Scientist: A helical isoleucine, flanked by leucines and basic residues, marks this site on a DUF3990 domain-containing protein from Prevotella. The target sequence is: MKLYHGTNIGFTDINLSVCRPNKDFGQGFYLTEIKRQALLMAIRRCAFTQKGTPIVQTYDFNEAFLSSQSLNVKIFDGVSKEWAQFIYDNRLGKKRNEKEYDIVVGPVADDGVVYQLNLFRQQLITIEQLVRELTYKKLNNQYCFLTGEAIATLQRV

The starting nanobody, numbered sequentially like the target, is: QVQLQESGGGLVQAGGSLRLSCTTSGLTSIIEIMSWFRQAPGEEREFVGAIIVEDGITDYADSVKGRFTISRDNAKNTFYLQMNSLKTEDTAVYYCAAKVYPPGNPDLGYWYWGQGTQVTVSS

Colleague: The structures and binding outcomes are all computational estimates, with nothing measured. That isoleucine is the target's I43. The binder's I33, A50 and I52 pack against it, while its E32, D55 and D59 form salt bridges with the target's K35, R36 and R44.

Scientist: Swaps are always in the binder, and each variant is compared with the best design so far, the reference. What does A50->L/E54->T/D107->G do?

Colleague: It is predicted to diminish binding sharply, and no reliable pose emerges. In CDR2, A50 sits against the target's I43, where leucine may be too big. E54 only grazes the target's R36, and D107 in CDR3 has no steady partner. The swaps' effects can't be separated.

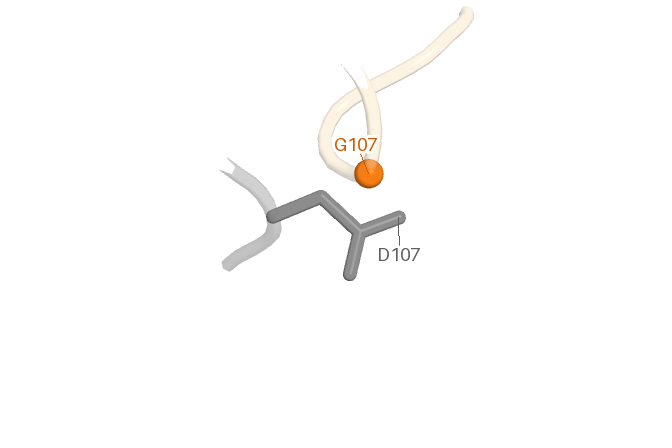
D107->G overlaid on the reference pose, with no target residue close enough to draw; close-ups show old side chains gray, new ones orange and target residues blue. Dashes in these pictures mark polar contacts in a single prediction; the discussion ignores those that don't recur across predictions.

Scientist: And S35->Q/E54->D/L108->F?

Colleague: Predicted binding is greatly diminished, again without a credible pose. S35 in CDR1 just brushes the target's P54, so glutamine might crowd that spot. E54 and L108 make little or no contact, leaving the cause uncertain.

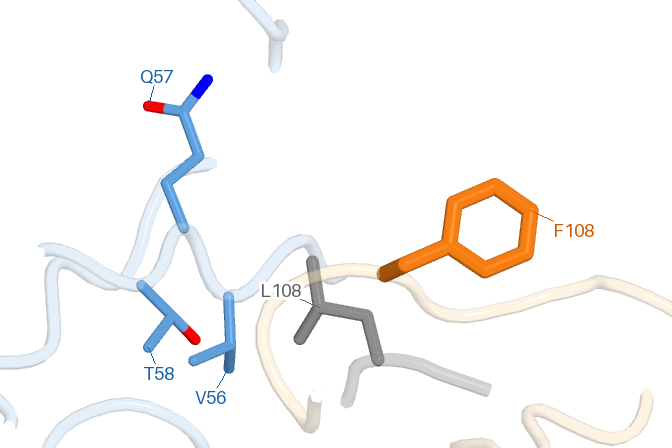
L108->F overlaid on the reference pose, near the target's V56, Q57 and T58.

Scientist: How about I57->T/K99->L/G109->Q?

Colleague: This is predicted to boost binding and becomes the reference. In CDR3, G109 had no steady contact, whereas Q109 packs against the target's V56 and hydrogen-bonds to its backbone. That strand contact plausibly helps, though no swap is isolated. L99 lightly touches the target's L39 and P54, T57 loosens the packing on its L40, and the binder's E32 loses its salt bridge.

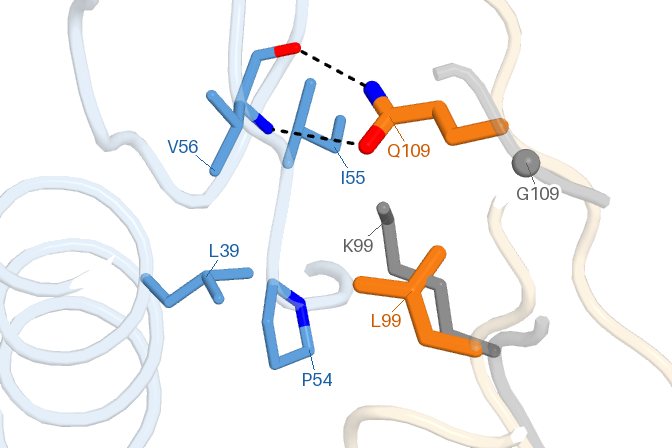
G109->Q and K99->L with the target's L39, P54, I55 and V56.

Scientist: What about D107->G alone?

Colleague: Predicted binding is essentially unchanged, so the reference stays. D107 now pairs with the target's K2 and packs against V157, and glycine gives up both. Elsewhere, the binder's E32 regains its salt bridge and S63 loses a hydrogen bond to the target's Q50. The aspartate seems dispensable here.

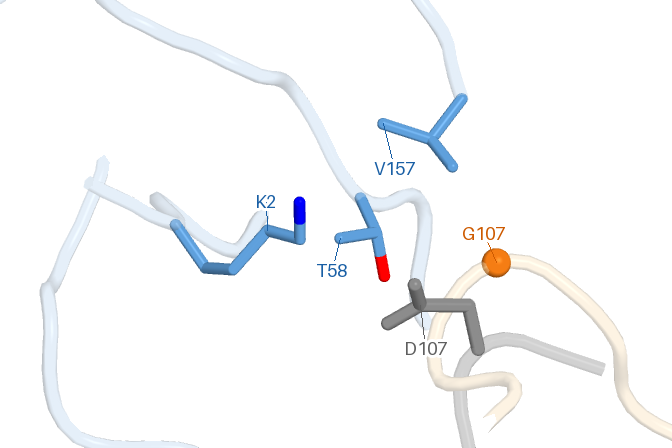
D107->G with the target's K2, T58 and V157.

Scientist: What happens with I33->V/A50->V/D55->Q?

Colleague: The variant is predicted to diminish binding. In CDR1, the shorter V33 keeps the target's L39 but no longer reaches I43, which V50 still touches. Q55 replaces a salt bridge to the target's R36 with a hydrogen bond. Either less hydrophobic cover or the lost charge could be responsible.

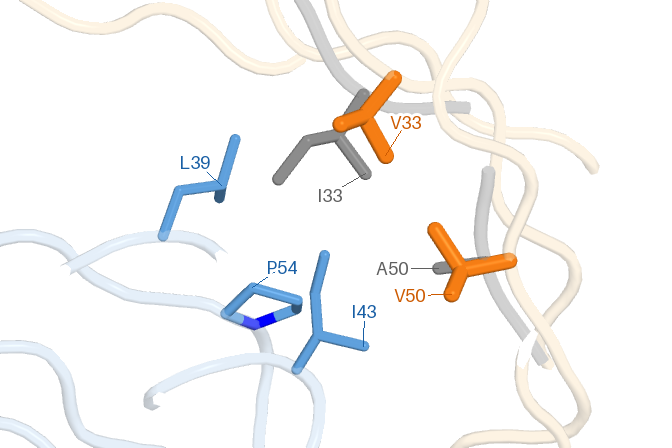
I33->V and A50->V with the target's L39, I43 and P54.

Scientist: And Y101->R/Q109->G?

Colleague: That is expected to diminish binding heavily, with no dependable pose. Y101 in CDR3 lies against the target's K35 and L39, so arginine would bring positive charge near a lysine. The glutamine that contacts V56 is also gone. The starting design docks with G109, which casts some suspicion on the arginine.

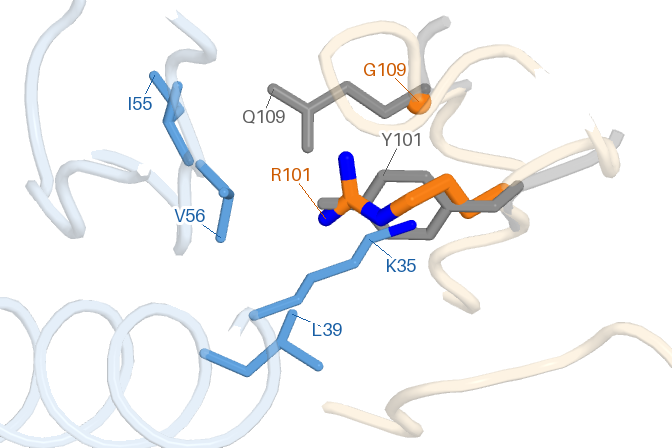
Y101->R and Q109->G overlaid on the reference pose, with the target's K35, L39, I55 and V56.

Scientist: How does A50->M/L99->V fare?

Colleague: Modelled binding is diminished severely, and the complex has no convincing pose. L99 makes only glancing contacts, while A50 meets the target's I43 directly. Methionine, like leucine, may need more room than this position offers.

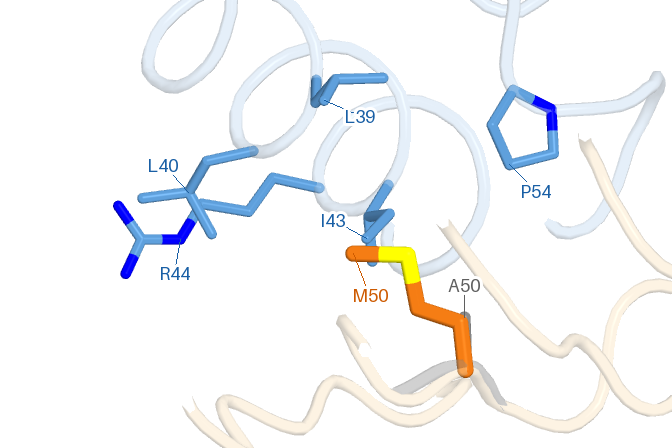
A50->M overlaid on the reference pose, with the target's L39, L40, I43, R44 and P54.

Scientist: What does V100->A do?

Colleague: It is predicted to boost binding and is carried forward. Neither side chain at this CDR3 position steadily touches the target, so the effect is presumably indirect, perhaps through loop shape. The binder's E32 recovers its salt bridge with K35 and its packing against L39, while E54 loses a salt bridge to R36 and Y101 stops packing against K35.

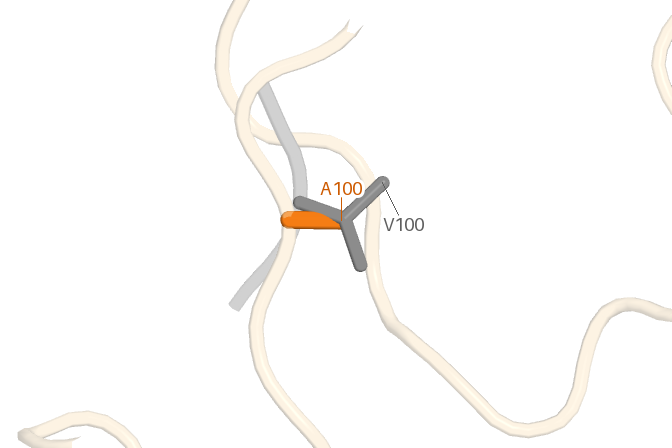
V100->A, with no target residue close enough to draw.

Scientist: And D55->R?

Colleague: This single swap is predicted to diminish binding drastically, leaving no trustworthy pose. D55 in CDR2 forms a salt bridge with the target's R36. Arginine would replace that attraction with a bulky like charge, so repulsion is the likely explanation.

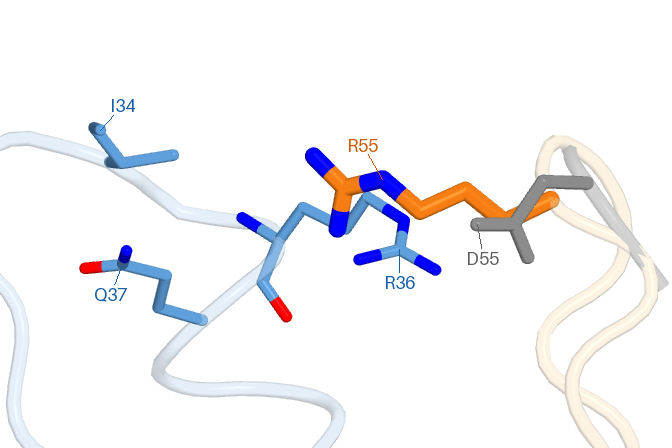
D55->R overlaid on the reference pose, with the target's I34, R36 and Q37.

Scientist: What about I52->V/E54->S/D55->R?

Colleague: Predicted binding is again greatly diminished, with no settled pose. I52 spans the target's L39, L40 and I43, and valine would offer less hydrophobic surface. Serine removes another acid near R36. But D55->R does comparable damage alone, so the other swaps can't be judged.

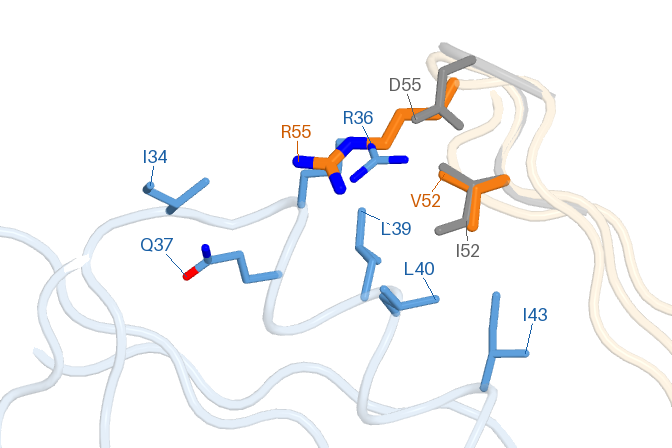
I52->V and D55->R overlaid on the reference pose, with target residues including R36, L39, L40 and I43.

Scientist: How about I30->L/W111->T?

Colleague: The pair is predicted to boost binding, giving a new reference. Position 30 in CDR1 has no steady contact either way. W111 in CDR3 packed against the target's T53 and P54 and hydrogen-bonded to the P54 backbone, whereas threonine only skims T53. Meanwhile, the binder's I33 gains packing against P54, and D59 against I43. Removing the large ring may let the binder settle differently, but neither swap can claim the credit.

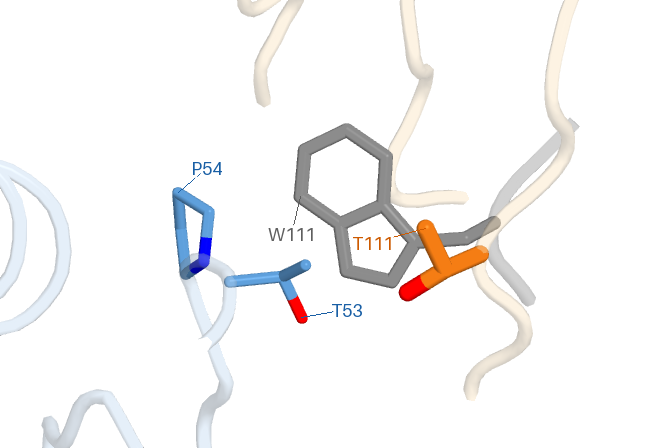
W111->T with the target's T53 and P54.

Scientist: And E54->I/G56->D/Y101->K?

Colleague: It is expected to diminish binding steeply, and no reliable pose is found. Y101 rests against the target's K35, where lysine, like arginine, could be repelled. The CDR2 positions make little or no contact, though replacing glycine might strain that loop.

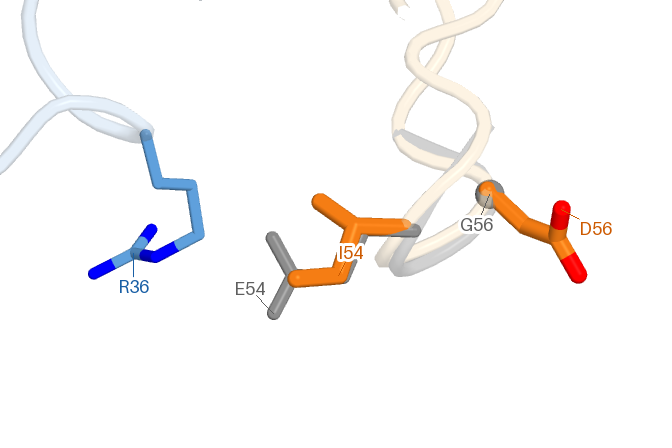
E54->I and G56->D overlaid on the reference pose, near the target's R36.

Scientist: What does E32->Y/I33->Y/I52->R do?

Colleague: Computed binding is diminished by a wide margin, with no credible pose. The variant removes the acid paired with the target's K35 and replaces both isoleucines covering L39 and I43. A bulky ring and a charged arginine probably suit that hydrophobic patch poorly.

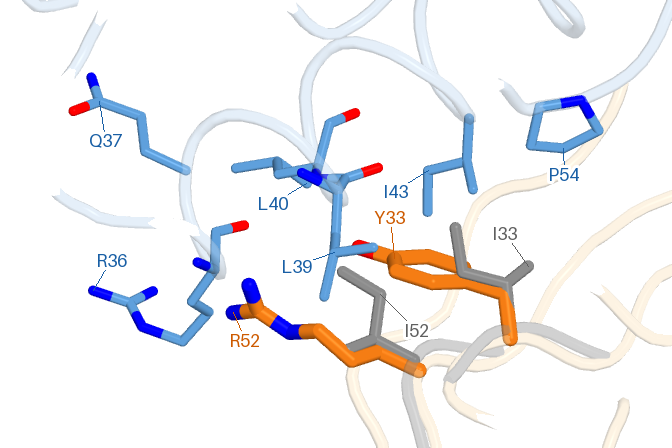
I33->Y and I52->R overlaid on the reference pose, with target residues including L39, L40, I43 and P54.

Scientist: And E32->Q/I33->Y/S35->Y?

Colleague: These CDR1 swaps are predicted to diminish binding strongly, again without a dependable pose. Glutamine cannot form a salt bridge with the target's K35, and the tyrosines may crowd the area around P54. Their separate costs are unknown.

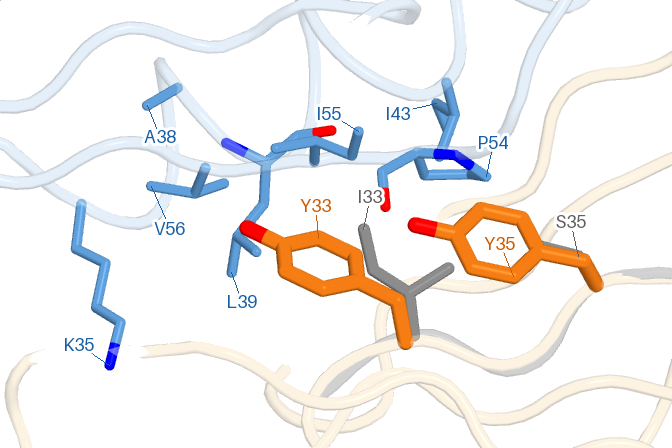
I33->Y and S35->Y overlaid on the reference pose, with target residues including L39, I43 and P54.

Scientist: How does Q109->Y/T111->V fare?

Colleague: It is predicted to diminish binding greatly, although it keeps a pose. Y109 packs against the target's L39 and V56, but the packing against I55 and the hydrogen bond to the V56 backbone disappear. V111 merely brushes the target's T53, P54 and I55. Losing that hydrogen bond may matter, though both positions change.

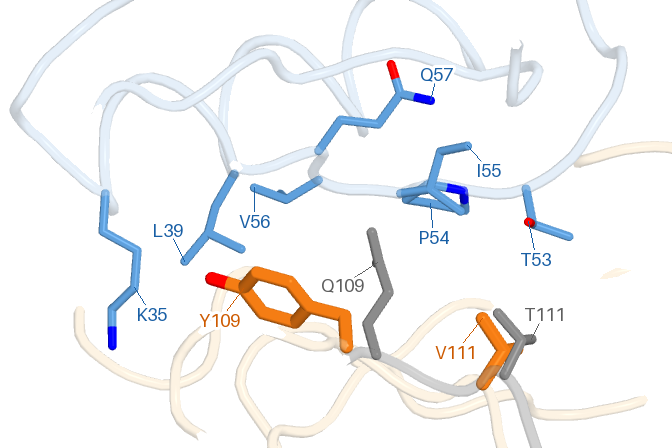
Q109->Y and T111->V with target residues including L39, T53, P54, I55 and V56.

Scientist: What about A50->M/T111->H?

Colleague: Expected binding is sharply diminished, with no convincing pose. Methionine again puts bulk against the target's I43, while histidine replaces a threonine that scarcely touches T53. Crowding at position 50 fits every enlargement there, but each comes with other swaps.

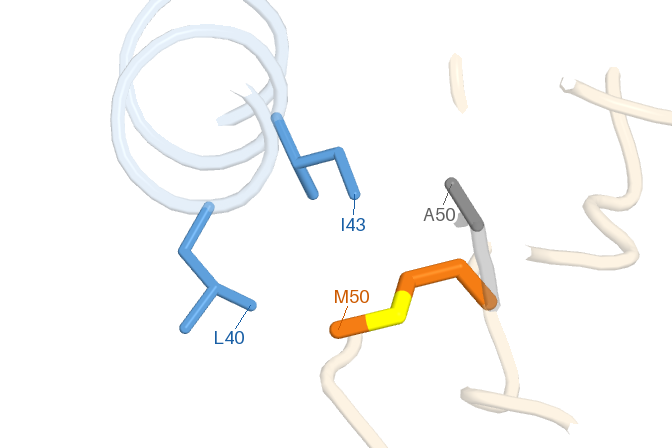
A50->M with the target's L40 and I43.

Scientist: And T111->L?

Colleague: By itself, it is predicted to diminish binding severely, and no reliable pose remains. Threonine's faint contact with the target's T53 doesn't explain this. Nor does size alone, since earlier designs dock with tryptophan here.

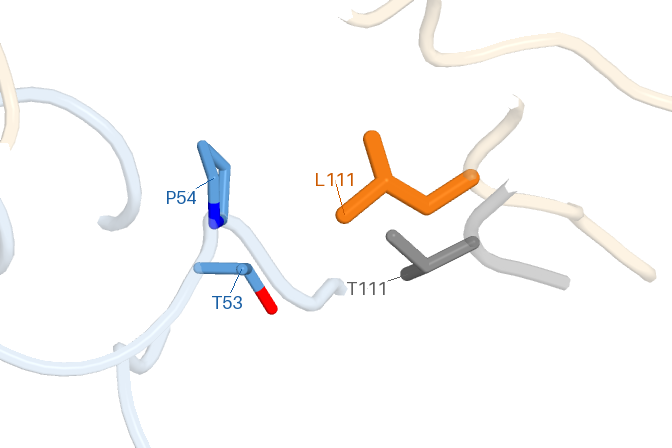
T111->L with the target's T53 and P54.

Scientist: Which design comes out best overall?

Colleague: The one carrying I30->L/I57->T/K99->L/V100->A/G109->Q/W111->T. It is predicted to boost binding greatly over the start, with moderate confidence in the modelled interface. Its sequence is: QVQLQESGGGLVQAGGSLRLSCTTSGLTSLIEIMSWFRQAPGEEREFVGAIIVEDGTTDYADSVKGRFTISRDNAKNTFYLQMNSLKTEDTAVYYCAALAYPPGNPDLQYTYWGQGTQVTVSS

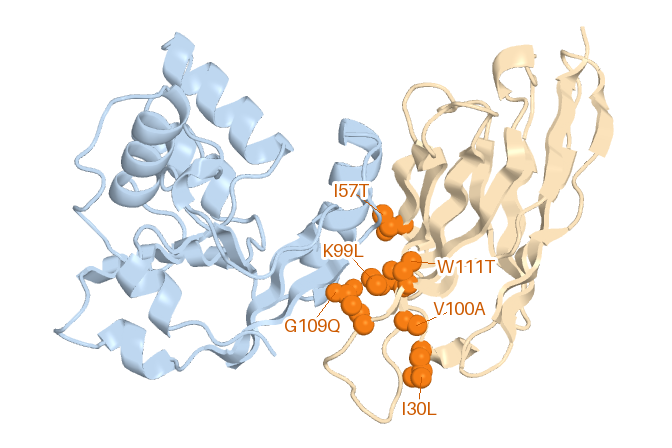
The final complex, with the target pale blue, the binder pale orange and side chains that differ from the start as orange spheres.

Scientist: So what does this target want from a binder?

Colleague: The predictions favor hydrophobic cover over its L39, L40 and I43, supplied by the binder's I33 and I52 beside a small A50. They favor E32 and Y101 against the target's K35, and Q109 hydrogen-bonding to its V56 backbone. The binder's framework adds aromatic packing, with F47 against C46 and A47, and F37 and W113 against T53. Alanine is preferred to valine at binder position 100, and threonine to leucine at 111.

They argue against arginine at position 55, near the target's R36, even though the D55 salt bridge isn't among the final design's main contacts. More tentatively, since those swaps come in groups, they disfavor positive charge at binder positions 52 and 101 and extra bulk at 33, 35 and 50.